Mutating a nanobody against a HAD-IA family hydrolase

The target is a HAD-IA family hydrolase from Marinospirillum sp., possibly one domain of it: MHRIQLIIFDLDGTLLDTAPEVTLAANDALEEAGLRAISLEQTRQWVGRGAENFLEKALEFSAGQKKVVFAELLARFYYFYEKYSGTRSYLYPSAKEVVQYFHQQGKRLAVLTNKFKAGADKTLQAHGLYDYFDEVLGGDSFADKKPNPVGVHYLLDKYRVAPDEVLFLGDSSHDVQTAHQAGVKVWVFPHGYNHGEPLAASNPDRILTGFDELLQRL

The starting nanobody, numbered sequentially along the chain, is: QVQLVETGGGLVQAGGSLRLSCAASGNTSNIERMGWFRQAPGKQRELVAAIFDTGFLSYADSVKGRFTISRDNTKGSVYLQMNSLKPEDTAVYYCAAALLIGRHPTETYWGRGTQVTVSS

In silico complex, binder last:
Amino acid sequence: MHRIQLIIFDLDGTLLDTAPEVTLAANDALEEAGLRAISLEQTRQWVGRGAENFLEKALEFSAGQKKVVFAELLARFYYFYEKYSGTRSYLYPSAKEVVQYFHQQGKRLAVLTNKFKAGADKTLQAHGLYDYFDEVLGGDSFADKKPNPVGVHYLLDKYRVAPDEVLFLGDSSHDVQTAHQAGVKVWVFPHGYNHGEPLAASNPDRILTGFDELLQRL
Amino acid sequence: QVQLVETGGGLVQAGGSLRLSCAASGNTSNIERMGWFRQAPGKQRELVAAIFDTGFLSYADSVKGRFTISRDNTKGSVYLQMNSLKPEDTAVYYCAAALLIGRHPTETYWGRGTQVTVSS
């Protein structure tokens, strides 16, 4: 920890449980299209790879005999998703305290999420986290999303930090892959969304029980 | 206020090249990044290439090795050199600029777009 100068956080499933508001947004878009609703548990299985990927899975499940223009459904989903961002989400225990601690220690803090930036900003603002972060990077900030390491490479360049000075905190195999490709340390939490797959199989540097354990290690 | 004007689009044969230009005017001193998006009929607008105020460059995987983004700091212009064009590159290309207001970008400005059509 003493060498760490930059902490990168995933958002959905790491800092905040956002599946309830994603479910609301998806169901409003699906209902407008005359399609059946999805469940919260289905949302938890499908989130993490960006809005297009999520909505493709939701449509595959919800499609009856109806034909839907995917681009139109996606535009409606983005509308509702931004509308509901920050309204039905919950901080994981001690998440804010950890963010505050690193901020007080003078560390650079960034969010790197596959969620679109406007929604990420709004969600962080709603939970009083936004002003702690030097940078918030969404799924639309670069041409490619996680597990592509471009977001991490950008932060390394911007803040002139070496890879061994970075800690990535996430909740999924995509976070581990992103960190591995960028050559940075990655610790993961089991409380988030990993598509029903065991986190240990992705070979993270550490699996924490939660943010309380992280505080104990500081 | 930032105004963005794209030029250089047109019709080209597959395998050919085009160079797009984006002229930025107005209050340009706080532009954090400029980039090129494209939108084909029936598809979502996608980011193609971006250049950041730090000099960092980013490209979509579909255009790496074929497209090059650059900036003329003297003119404040951003360019997209498009080589080895394919019919699937056919789209309206939009220049975009994100302004840094405070710690994080809060506004994105868009040009009106320029059509690129690649015939087989």

Every structure, gain, loss and tie described here is computed rather than measured.

The first design pairs T54Y with F56M in the nanobody's CDR2, and computed binding drops sharply. In the starting template, Thr54 only grazes the target, while Phe56 lies against the target's helical Val150, His153, Tyr154 and Asp157. The mutant has no reliable pose. Trading a flat ring for flexible methionine may be costly, but the bulky new tyrosine could also be responsible.

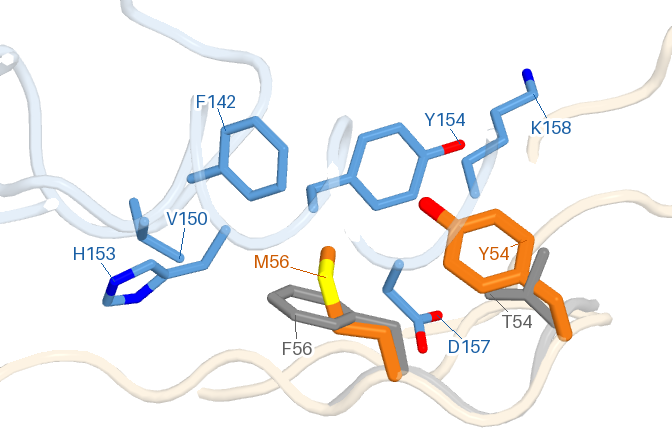
T54Y and F56M are overlaid on the earlier pose near target Val150, His153, Tyr154 and Asp157, with old side chains gray, new ones orange and target residues blue. Only one of the repeated predictions is pictured each time, with dashes for its possible hydrogen bonds; the text counts only contacts that most of the models share.

Combining F56S with H104Y gives a large predicted loss. His104, in CDR3, normally hydrogen-bonds to the target's Tyr130 and Phe133 backbone and rests against Asp134, Glu135 and Val136. Serine is too small to cover Phe56's patch, but with two contact sites altered and no dependable pose, neither mutation can be singled out.

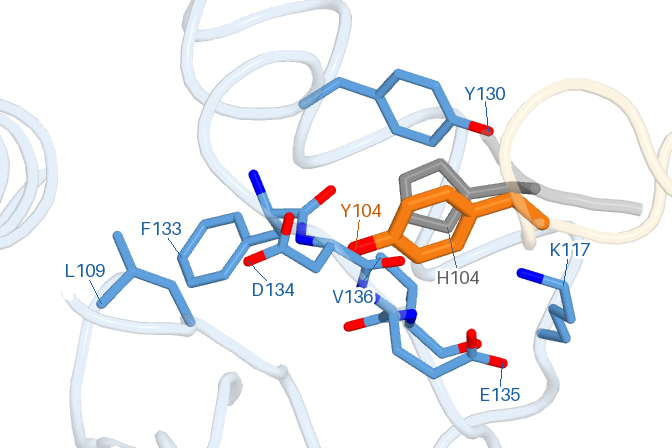
H104Y is overlaid on the earlier pose near target Tyr130, Phe133, Asp134 and Glu135.

Y59H, in CDR2, ranks better and becomes the template. Tyr59 brushes the target's Ala143 and Asp144, and histidine brushes only Asp144. The larger changes are elsewhere: the nanobody's Asp61 now meets target Asp144 and hydrogen-bonds to Asn148, His104 reaches target Lys117, and Gln44 leaves target Leu74. The smaller ring may help indirectly, by letting the nanobody settle differently.

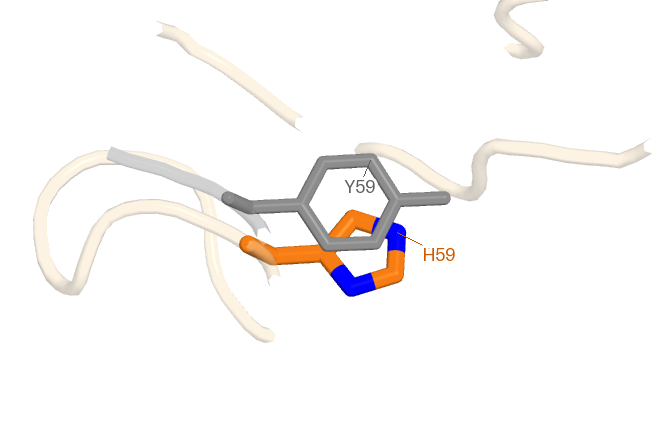
Y59H is shown with no target residue close enough to be drawn.

With R103H in CDR3, computed binding stays about level, so the template keeps arginine. Arg103 hydrogen-bonds to the backbone of target Phe133, whereas histidine bonds to and leans on target Tyr130. One polar contact seems to stand in for another.

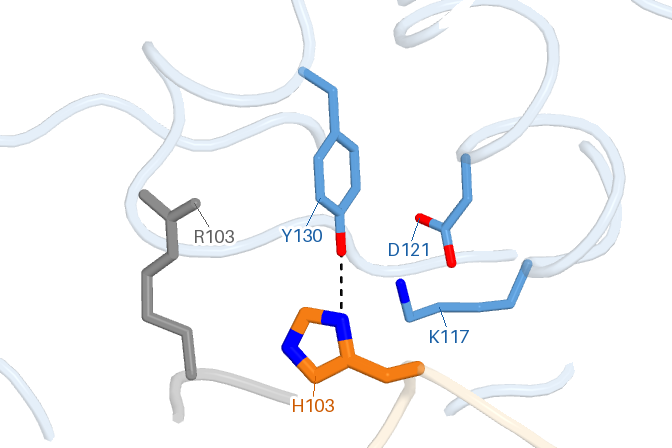
R103H is shown near target Lys117, Asp121 and Tyr130, with the old binder overlaid on the new pose.

F52P is predicted to diminish binding severely. The ring of Phe52, in CDR2, sits against two target aromatics, Phe142 and Tyr154, and the mutant finds no convincing pose. Proline offers little of that surface and may also distort the backbone.

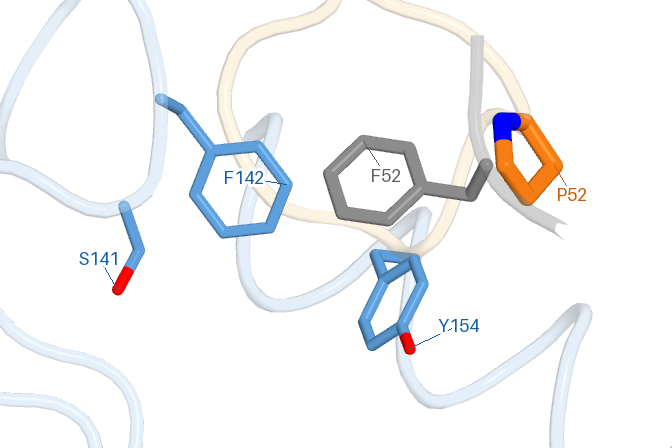
F52P is overlaid on the earlier pose beside target Ser141, Phe142 and Tyr154.

F56Y comes out far behind in the prediction. It adds just a hydroxyl to the ring lying on the target's Val150, His153, Tyr154 and Asp157, yet no trustworthy pose remains. The site may lack room for the extra oxygen, or a partner to bond with it.

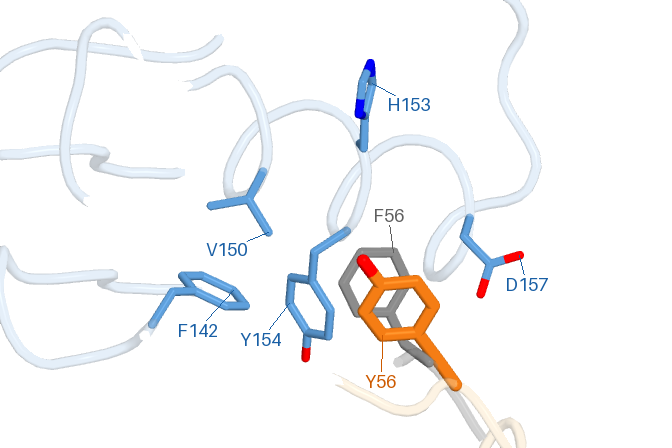
F56Y is shown with target Phe142, Val150, His153, Tyr154 and Asp157.

For T54V, computed binding goes down. Threonine lightly touches the target's Tyr154 and Asp157, and the similarly shaped valine touches only Asp157. A hydroxyl may suit this polar edge better than a methyl, though such faint contacts explain little.

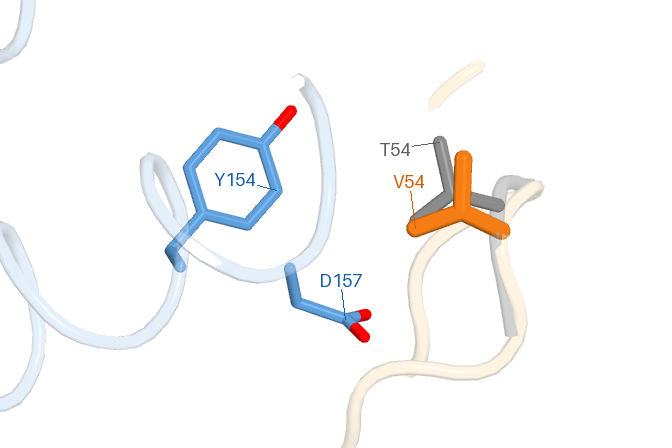
T54V is shown beside target Tyr154 and Asp157.

F56I ranks far worse, and its placement on the target is uncertain. Isoleucine is hydrophobic, but its branched shape probably cannot reproduce phenylalanine's broad contact with the helix. Together with the tyrosine result, this suggests a need for a flat, unsubstituted ring.

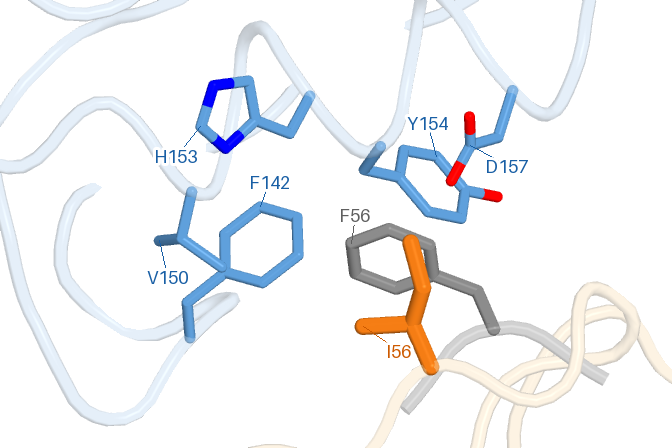
F56I is shown among target Phe142, Val150, His153, Tyr154 and Asp157.

The next design joins R33L in CDR1 with R103A in CDR3, for a steep predicted loss. In the template, both arginines hydrogen-bond to target backbone, Arg33 at Ser141 and Arg103 at Phe133. Neither new side chain can do that, and no clear pose emerges. Either mutation, or both, could account for it.

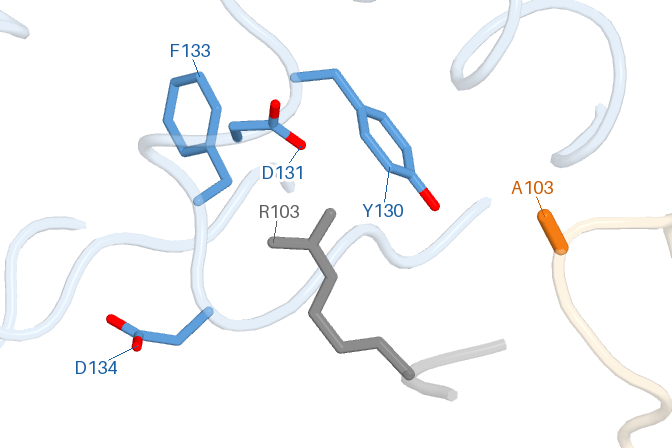
R103A is overlaid on the earlier pose near target Tyr130, Asp131, Phe133 and Asp134.

H104K and P105R together are predicted to boost binding, and both enter the template. His104 had hydrogen-bonded to the target's Lys117 and Tyr130. Lysine instead bonds to the backbone of Tyr130 and Phe133 and lies against both residues. Position 105 swaps a glancing contact with target Lys117 for one with Tyr130. Meanwhile, the nanobody's Arg103 gains a salt bridge to target Asp134, and Arg33 loses its bond to Ser141. Lysine's amine suits backbone carbonyls, and removing proline may free the loop, but their contributions cannot be separated.

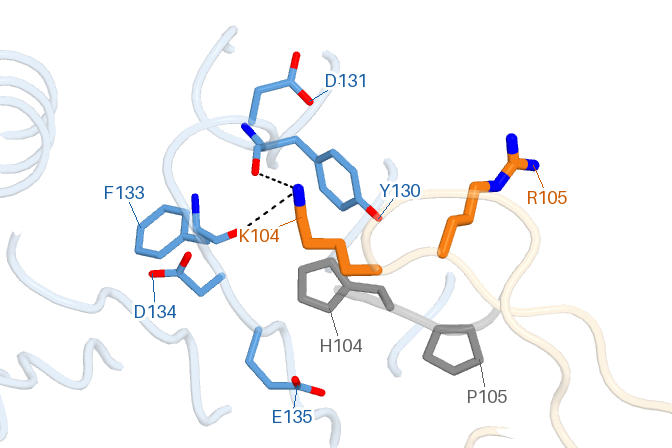
H104K and P105R are shown near target Tyr130, Asp131, Phe133, Asp134 and Glu135, with the old binder overlaid on the new pose.

R105W sends computed binding far down. Arginine just skims target Tyr130, and tryptophan skims Asp121 and Gln125 as well, without settling against any of them. The nanobody's Lys104 also loses its packing against target Phe133. A bulky ring may fit this polar spot poorly, though these small shifts hardly explain so large a drop.

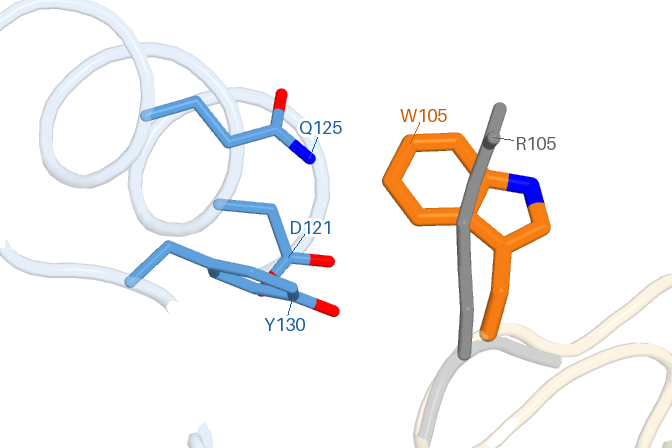
R105W is shown near target Asp121, Gln125 and Tyr130.

F52L brings a large predicted loss and leaves no reliable pose. Leucine keeps the hydrophobic character but removes the ring that meets the target's Phe142 and Tyr154. As with proline, the missing aromatic surface is a plausible cause.

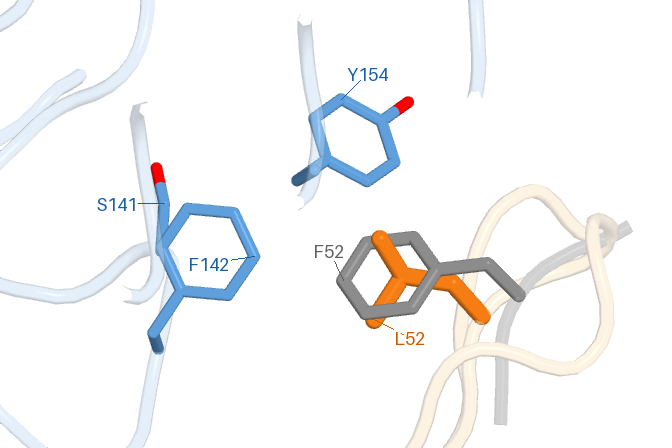
F52L is shown beside target Ser141, Phe142 and Tyr154.

E32G, in CDR1, ranks about the same and is not carried forward. Glu32 sits near the target's like-charged Glu135, while glycine makes no lasting contact. The nanobody's Arg33 gains hydrogen bonds to the backbone of target Asp140 and Ser141, and the Lys104 backbone gains one to target Lys117. The contacts look more favorable and do not explain the tie.

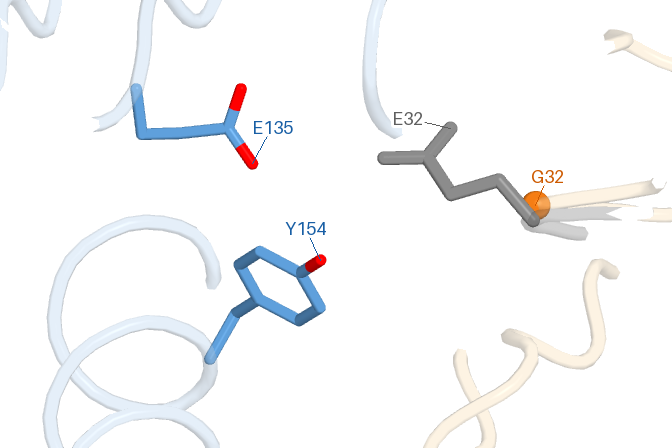
E32G is shown with target Glu135 and Tyr154.

S58D, in CDR2, comes out ahead in the prediction and joins the template. Serine only grazes the target's Phe142 and Val150. Aspartate presses against Phe142 and hydrogen-bonds to the Ala143 backbone, probably because its carboxylate can reach the amide NH in that loop. The predicted gain comes even though Lys104 stops packing against target Phe133.

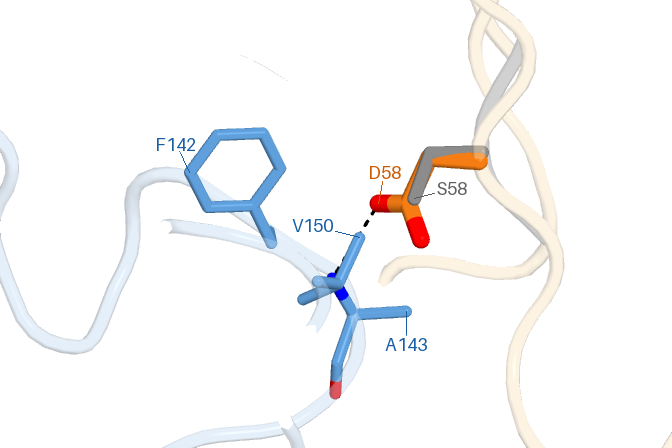
S58D is shown near target Phe142, Ala143 and Val150.

F52W leaves computed binding essentially unchanged, and phenylalanine stays. Tryptophan rests on the same target residues, Phe142 and Tyr154. Set beside leucine and proline, this suggests that an aromatic ring matters here, while a larger one adds nothing.

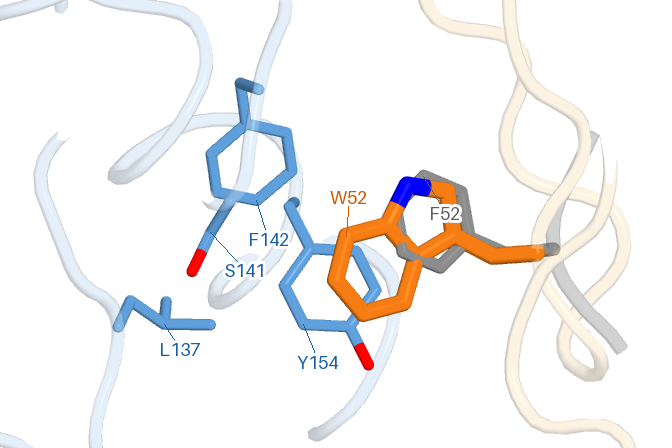
F52W is shown with target Leu137, Ser141, Phe142 and Tyr154.

With D58F, the design falls far behind in the prediction and has no dependable pose. Phenylalanine cannot make aspartate's hydrogen bond to the target's Ala143 backbone. Serine is tolerated without that bond, so the ring's bulk beside target Phe142 is probably part of the problem.

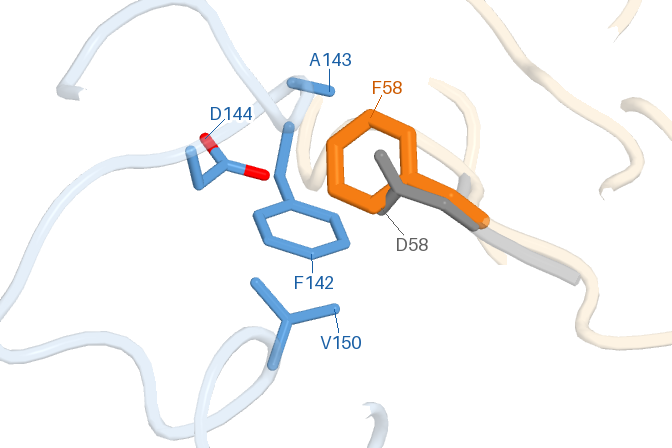
D58F is overlaid on the earlier pose near target Phe142, Ala143, Asp144 and Val150.

The best design overall carries S58D, Y59H, H104K and P105R. It ranks far better than the start in predicted binding, and its interface is modelled with confidence.

Its sequence is: QVQLVETGGGLVQAGGSLRLSCAASGNTSNIERMGWFRQAPGKQRELVAAIFDTGFLDHADSVKGRFTISRDNTKGSVYLQMNSLKPEDTAVYYCAAALLIGRKRTETYWGRGTQVTVSS

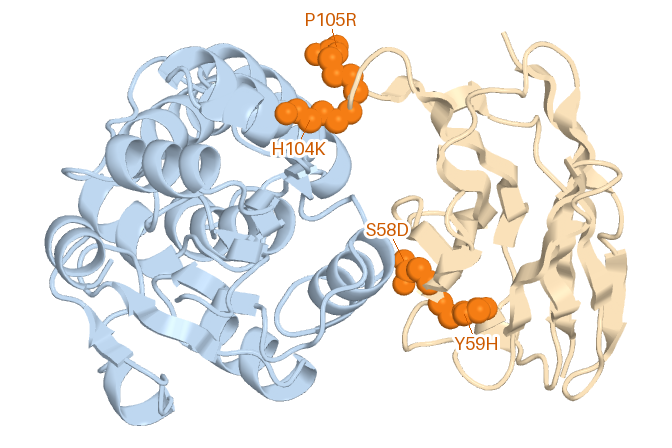
The final complex shows the target in pale blue and the nanobody in pale orange, with the side chains changed by S58D, Y59H, H104K and P105R as orange spheres.

Against this target, the predictions favor an aromatic core in CDR2. Position 52 takes phenylalanine or tryptophan against the target's Phe142 and Tyr154. Position 56 is stricter, with only phenylalanine, among the residues tried, suiting the target's helical patch of Val150, His153, Tyr154 and Asp157. The nanobody's framework adds Leu47 against target Phe142 and Ala143, Gln44 against Leu74, and Asp61 bonding to Asp144 and Asn148, although these three positions are untested.

Around that core, the predictions favor polar side chains that reach target backbone: aspartate at 58 for Ala143, and lysine at 104 for Tyr130 and Phe133, the latter tested only alongside arginine at 105. Histidine is preferred to tyrosine at 59, and threonine to valine at 54. The models argue against proline or leucine at 52, tyrosine or isoleucine at 56, bulky aromatics at 58 and 105, and replacing Arg33 and Arg103 together with nonpolar residues.